Scientist: The target is DNA polymerase V from Pantoea, possibly a single domain of it: MLRECEKEVAFRNAIRRDAKGRCTVMTVDFVQELAKLNWHFTLKEANRWVEIYICTFRDVSTKEGEERTFQVFSPSGSV

The starting nanobody, numbered sequentially along its chain, is: QVQLQESGGGLVQAGGSLRLSCAGSGRTSSIFDVAWFRQAPGKEREFVSSIDFIRNELVYRDSVKGRFTIARDNAANAVYLQMNSLKPEDTAVYYCAALDLLYLREYWGQGTQVTVSS

Structure prediction before any mutation:
């Protein structure tokens, strides 16, 4: 697996459903998954990665600061 | 591709029970999450429950917690929703959805009608 693909794997492994059924990624979880693959990101670096590489997301965080929660979307949507 | 088929719906009196089944076929190896949603006429589709195959985490909407139980049967390649103490407000078409984490895509079944009479 290419090393850049490892960051995508970490992102996918951080996906959770919330109580509303939304597929979300918390930045703290993403950082922890990256670390399992020996990618040691800060929260800022992880947030920037999402903003650059994830084409469809929405920031649904309830607090200010670097600990973000992003709702992710399928490119084709739900049917 | 992944195909999902719901079964187990029907008519039941309030206080009764039903067990819904979501059977998966096709290329299911990248499916890591199955969720149940429901939609009543004139309402938005709403989340009911989910099971995460990676972490074995279960999630329930508050209004069904304690009454509904989601479980996986690996041998049958199926996910079940046991619905107890049913109320008329649970009346809806119930859909299962599977999350393909490889492509960040959800696959949906066709739905099964659950009707709870007073």
């Amino acid at each position: 697996m290419l090393r850049e693909c490892e960051k995508e794997v970490a992102f996918r492994n951080a996906i959770r459903r919330d109580a509303k059924g939304r597929c979300t990624v918390m930045t703290v979880d993403f950082v922890q998954e990256l670390a399992k693959l020996n990618w040691h990101f800060t929260l800022k670096e992880a947030n920037r990665w999402v903003e650059i590489y994830i084409c469809t997301f929405r920031d649904v965080s309830t607090k200010e600061g670097e600990e973000r929660t992003f709702q992710v979307f399928s490119p084709s949507g739900s049917v | 591709q992944v195909q999902l088929q719901e079964s187990g719906g029907g008519l039941v009196q309030a206080g009764g029970s039903l067990r819904l089944s979501c059977a998966g076929s096709g290329r299911t190896s990248s499916i890591f999450d199955v969720a149940w949603f429901r939609q009543a006429p004139g309402k938005e589709r709403e989340f009911v429950s989910s099971i995460d195959f990676i972490r074995n985490e279960l999630v329930y909407r508050d209004s069904v917690k304690g009454r509904f139980t989601i479980a996986r049967d690996n041998a049958a390649n199926a996910v079940y929703l046991q619905m107890n103490s049913l109320k008329p407000e649970d009346t809806a078409v119930y859909y299962c959805a599977a999350l393909d984490l490889l492509y960040l895509r959800e696959y949906w079944g066709q739905g099964t009608q659950v009707t709870v009479s007073s």

Colleague: All structures and binding effects here are computed rather than measured, and may be mistaken.

Scientist: The first round puts leucine in place of the binder's Ile54, a CDR2 residue that grazes target Asn13. What happens?

Colleague: Predicted binding is about the same, so the starting design remains the baseline. Leucine also grazes Asn13, suggesting that either branching pattern suits this peripheral spot.

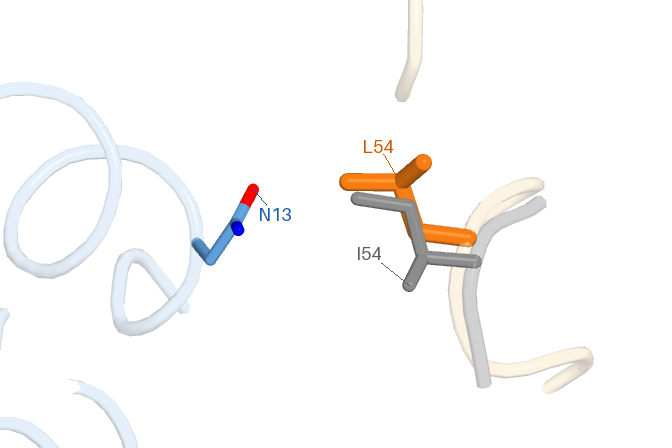
Leucine replaces Ile54 near target Asn13, with the old side chain gray, the new one orange and the target blue. Each close-up shows one of several predicted models, with close polar atoms joined by dashes; a bond that most other predictions lack is treated as absent in the text.

Scientist: What about valine in place of Leu102, in CDR3? The leucine only brushes target Arg12.

Colleague: That is a better predicted binder and becomes the baseline. Valine still only brushes Arg12, but the binder's Phe32 now packs against target Ile15, and its Leu99 against target Val72. The smaller side chain may help indirectly by letting the loops settle.

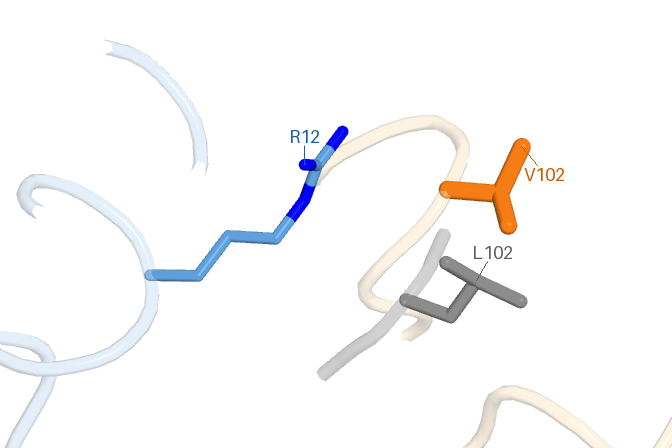
Valine replaces Leu102 near target Arg12.

Scientist: Leu99, also in CDR3, rests against the target's Ile15, Cys23 and Val72. Suppose we put isoleucine in its place?

Colleague: We get a poorer predicted binder. Isoleucine keeps Cys23 and touches target Arg17, but gives up Ile15 and Val72. Both residues are equally large and similarly hydrophobic, so this patch probably favors leucine's shape, which branches farther from the backbone.

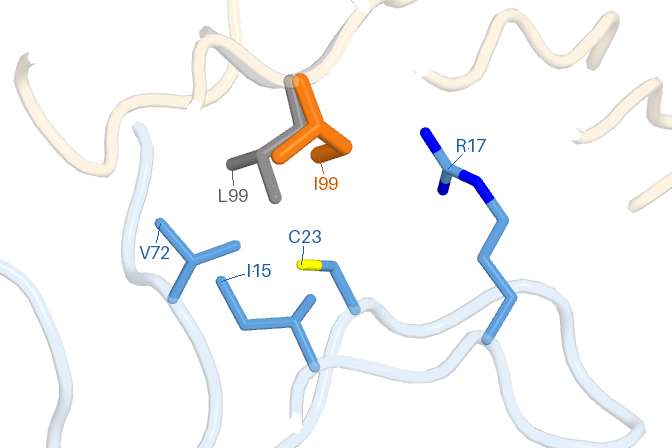
Isoleucine replaces Leu99, with target Ile15, Arg17, Cys23 and Val72.

Scientist: And proline in place of CDR3's Arg105, which lies against target Thr56?

Colleague: The result is a much poorer predicted binder. Proline makes no lasting target contact. Despite new contacts elsewhere, the binder's Asp33 and Ala35 stop packing on target Arg17, and its Phe37 leaves target Gly21. Proline's restricted backbone may distort the loop and disturb the wider fit.

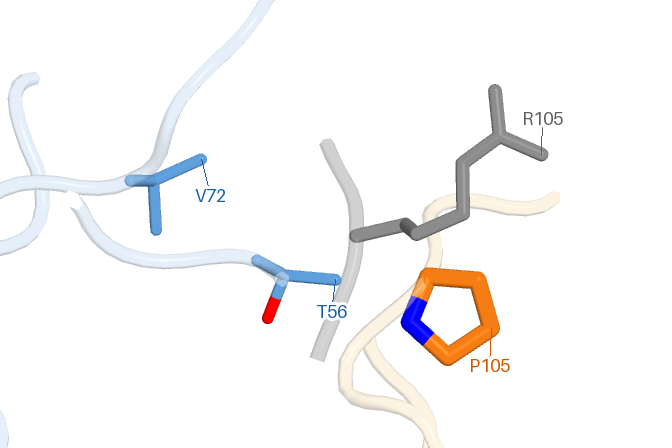
Proline replaces Arg105, with target Thr56 and Val72.

Scientist: In CDR2, Arg55 hydrogen-bonds to the backbone of target Asn13 and Ile15, and packs on target Arg16 despite their like charges. How does lysine do in its place?

Colleague: It makes a poorer predicted binder. Lysine keeps the Ile15 bond and the nearby like charge, but loses the Asn13 bond and the Arg16 packing. The Phe32 contact with target Ile15 and the Leu99 contact with target Val72 also go. Arginine's flat, multi-donor tip seems to matter beyond its charge.

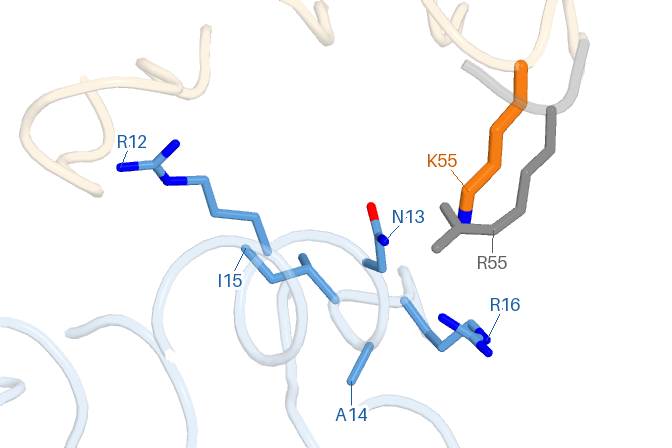
Lysine replaces Arg55 beside target residues Arg12 to Arg16.

Scientist: Then tryptophan in place of that same Arg55?

Colleague: This too is a poorer predicted binder. Tryptophan finds no stable contact, and the same Phe32 and Leu99 contacts disappear. Removing the charge repulsion apparently cannot repay the lost backbone hydrogen bonds.

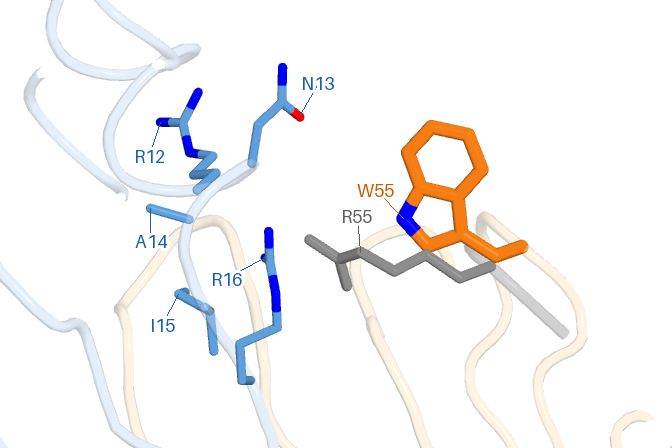
Tryptophan replaces Arg55 beside target residues Arg12 to Arg16.

Scientist: Ala97, at the base of CDR3, makes only glancing contact with target Arg17. What does tyrosine do in its place?

Colleague: It gives a much poorer predicted binder. Tyrosine reaches target Val79, but the nanobody shifts, losing the packing of Asp33 and Ala35 on target Arg17 and of Phe37 on target Gly21. There is probably too little room for a ring in the original arrangement.

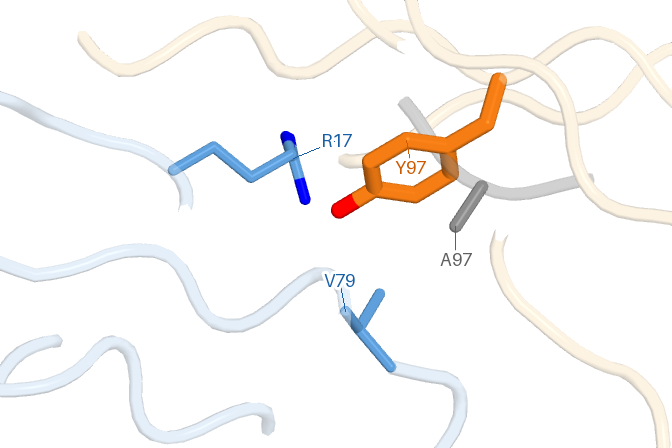
Tyrosine replaces Ala97, with target Arg17 and Val79.

Scientist: How about glycine in place of Tyr103, a CDR3 residue that skims target Thr56?

Colleague: That leaves a poorer predicted binder. Glycine gains a backbone hydrogen bond to Thr56, yet the binder's Leu99 loses target Val72. Added loop flexibility may cost more than the bond returns.

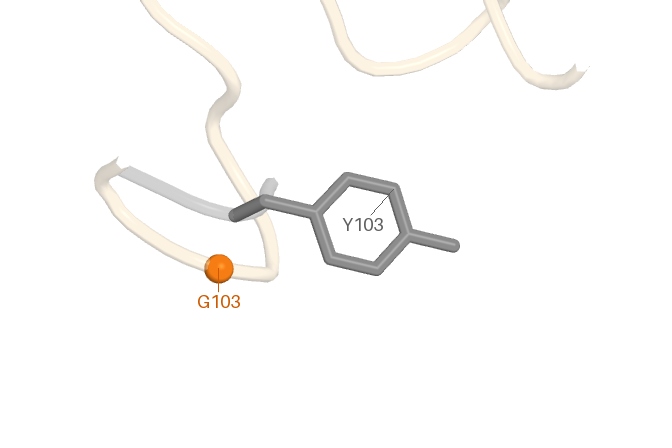
Glycine replaces Tyr103, with no target residue close enough to draw.

Scientist: Asp52, in CDR2, has no consistent contact with the target. What comes of glutamate in its place?

Colleague: A better predicted binder, so Glu52 joins Val102 in the baseline. Glutamate keeps the negative charge and adds reach, but it has no consistent target contact either. The contacts don't explain this gain.

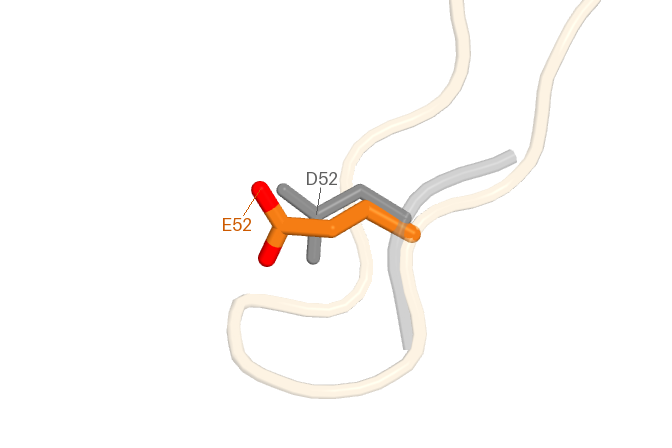
Glutamate replaces Asp52, with no target residue close enough to draw.

Scientist: CDR3's Leu104 packs against the target's Phe11 and Ile54, and its backbone hydrogen-bonds to target Thr56. What if glutamine takes its place?

Colleague: The design becomes a much poorer predicted binder. The nanobody repositions, with glutamine bonding to the backbone of target Tyr53 and Cys55 and touching Cys55 and the target's Ile54. The Phe11 and Thr56 contacts vanish, as does packing by the binder's Ala35, Phe37 and Leu99 on target Arg17, Gly21 and Ile15, respectively. A polar amide seems ill suited to leucine's hydrophobic seat.

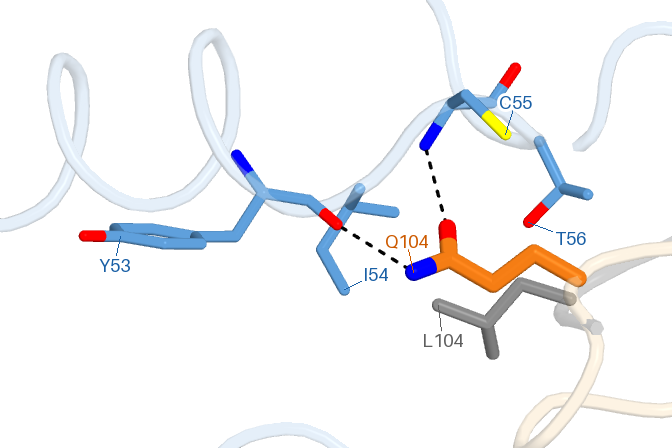
Glutamine replaces Leu104 beside target Tyr53 to Thr56, with the earlier binder overlaid on the variant's pose.

Scientist: In CDR1, Asp33 packs against target Arg17 and forms a salt bridge with it. How does tryptophan fare in its place?

Colleague: It is a much poorer predicted binder, and no reliable binding arrangement emerges. Tryptophan removes the charge partner for Arg17 and adds bulk, and either could be responsible.

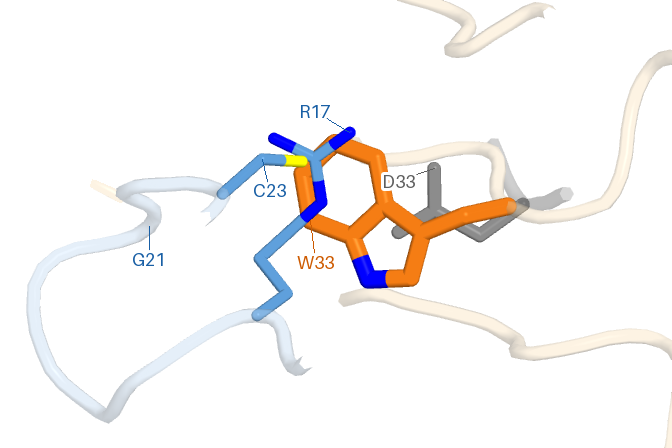
Tryptophan replaces Asp33, overlaid on the earlier pose, with target Arg17, Gly21 and Cys23.

Scientist: Back at Tyr103, with its light touch on target Thr56, what about arginine in its place?

Colleague: That yields a much poorer predicted binder. Arginine holds no target contact and the nanobody moves. Its Phe37 leaves target Gly21, while its Leu99 trades target Ile15 and Cys23 for Phe73. Taken with the glycine result, this suggests tyrosine helps support the loop's shape.

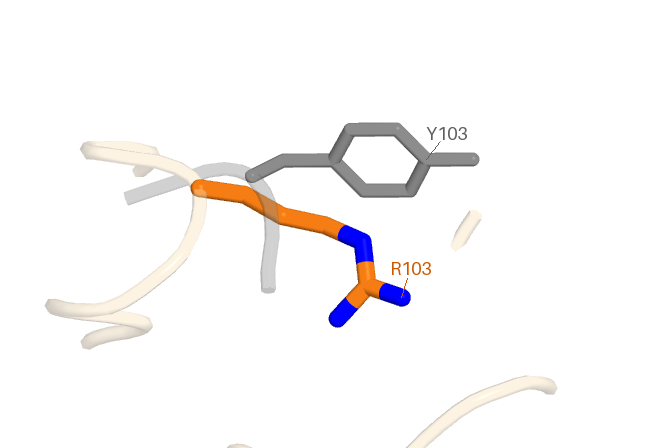
Arginine replaces Tyr103, with the earlier binder overlaid on the variant's pose and no target residue close enough to draw.

Scientist: Leu101, in CDR3, packs on target Arg12 and hydrogen-bonds to it through its own backbone. And with tyrosine in its place?

Colleague: We have a much poorer predicted binder, although both interactions survive. The binder's Leu104 now touches Arg12, while its Leu99 loses target Val72 and its Arg105 loses target Thr56. The larger ring may nudge the loop, though the contacts only partly explain so large a drop.

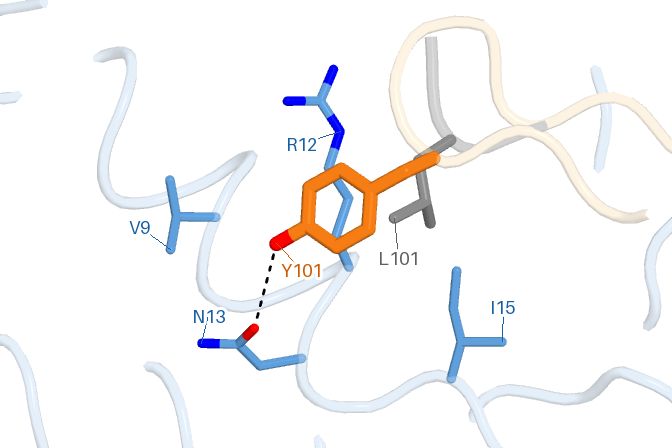
Tyrosine replaces Leu101, with target Val9, Arg12, Asn13 and Ile15.

Scientist: What about histidine in place of Leu104, which sits against the target's Phe11 and Ile54 and bonds to Thr56?

Colleague: Histidine makes it a much poorer predicted binder. The nanobody shifts, and the ring merely grazes target Phe73 and Pro75. A new salt bridge joins binder Glu57 to target Arg16, but Ala35, Phe37 and Leu99 lose the same packing as with glutamine. Both results point to a need for a nonpolar side chain.

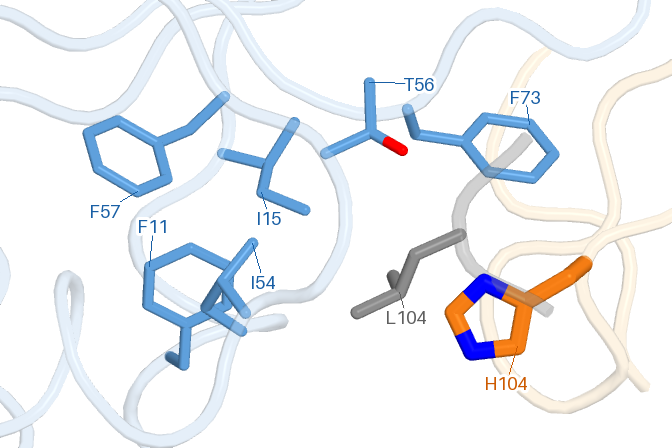
Histidine replaces Leu104, with target Phe11, Ile15, Ile54, Thr56, Phe57 and Phe73.

Scientist: Suppose glutamate goes in place of Asp33, the salt-bridge partner of target Arg17?

Colleague: A much poorer predicted binder results, with no trustworthy placement on the target. The charge is preserved and the side chain is just one carbon longer. Together with tryptophan, that suggests a tight site that needs aspartate's short reach.

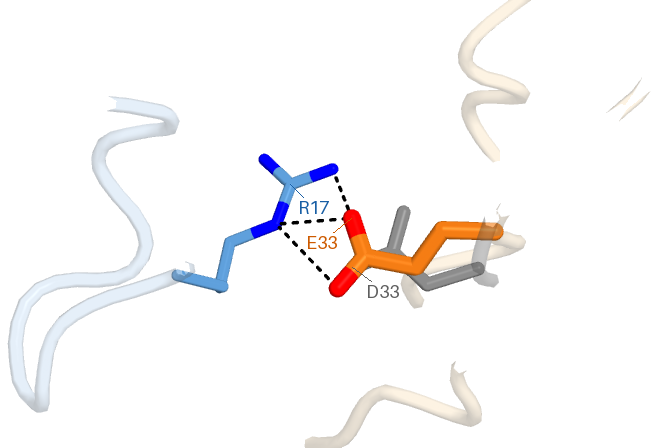
Glutamate replaces Asp33 beside target Arg17.

Scientist: And tyrosine in place of Arg55, which in this baseline bonds to the target's Asn13 backbone and packs on Arg16?

Colleague: That is a much poorer predicted binder. Tyrosine has no persistent contact, and the binder's Phe32, Leu99 and Arg105 lose target Ile15, Val72 and Thr56, respectively. Like lysine and tryptophan, it seems unable to reproduce arginine's combination of reach, hydrogen bonding and packing.

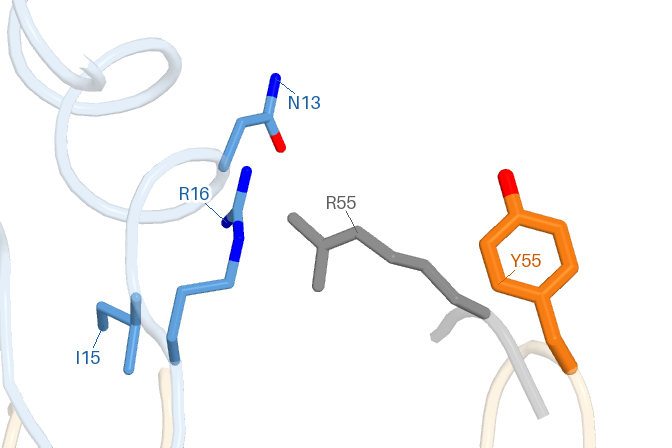
Tyrosine replaces Arg55, with target Asn13, Ile15 and Arg16.

Scientist: Which design comes out best overall?

Colleague: The one with valine in place of Leu102 and glutamate in place of Asp52. It is a much better predicted binder than the start, though its modelled interface is only moderately certain. Its sequence is: QVQLQESGGGLVQAGGSLRLSCAGSGRTSSIFDVAWFRQAPGKEREFVSSIEFIRNELVYRDSVKGRFTIARDNAANAVYLQMNSLKPEDTAVYYCAALDLVYLREYWGQGTQVTVSS

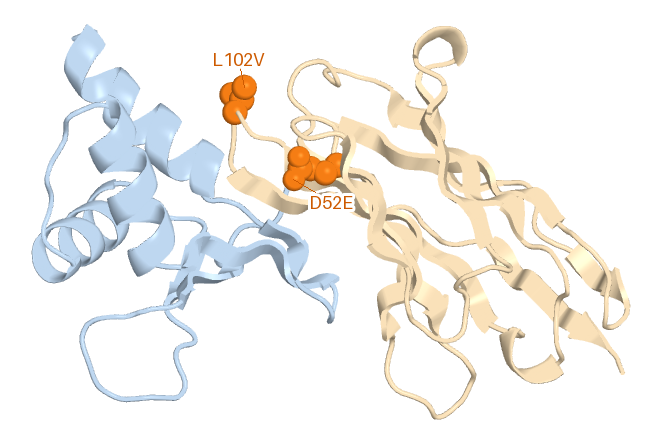
The final complex, with the target pale blue, the binder pale orange and the changed side chains as orange spheres.

Scientist: So what does this target want from a binder?

Colleague: The predictions favor a close fit around target Arg17, with salt bridges from the binder's short Asp33 and from Glu106, and small alanines at 35 and 97. They favor leucines in CDR3: Leu99 on target Ile15, Cys23 and Val72, Leu101 on target Arg12, and Leu104 on the target's Phe11 and Ile54. The binder's Arg55 bonds to the target's Asn13 backbone, and its Arg105 rests on target Thr56. Aromatic rings complete the interface, with Phe32 on target Ile15 and framework Phe37 and Phe47 around target Gly21, though no round changes these.

The gains come from modest changes at binder positions with little direct contact, Val102 and Glu52, yet similarly peripheral Tyr103 appears worth keeping. The predictions argue against extra bulk at 33, 97 or 101, polar residues at 104 and proline at 105. They also disfavor look-alike replacements for Asp33, Arg55 and Leu99, where exact shape seems to count as much as charge or hydrophobicity.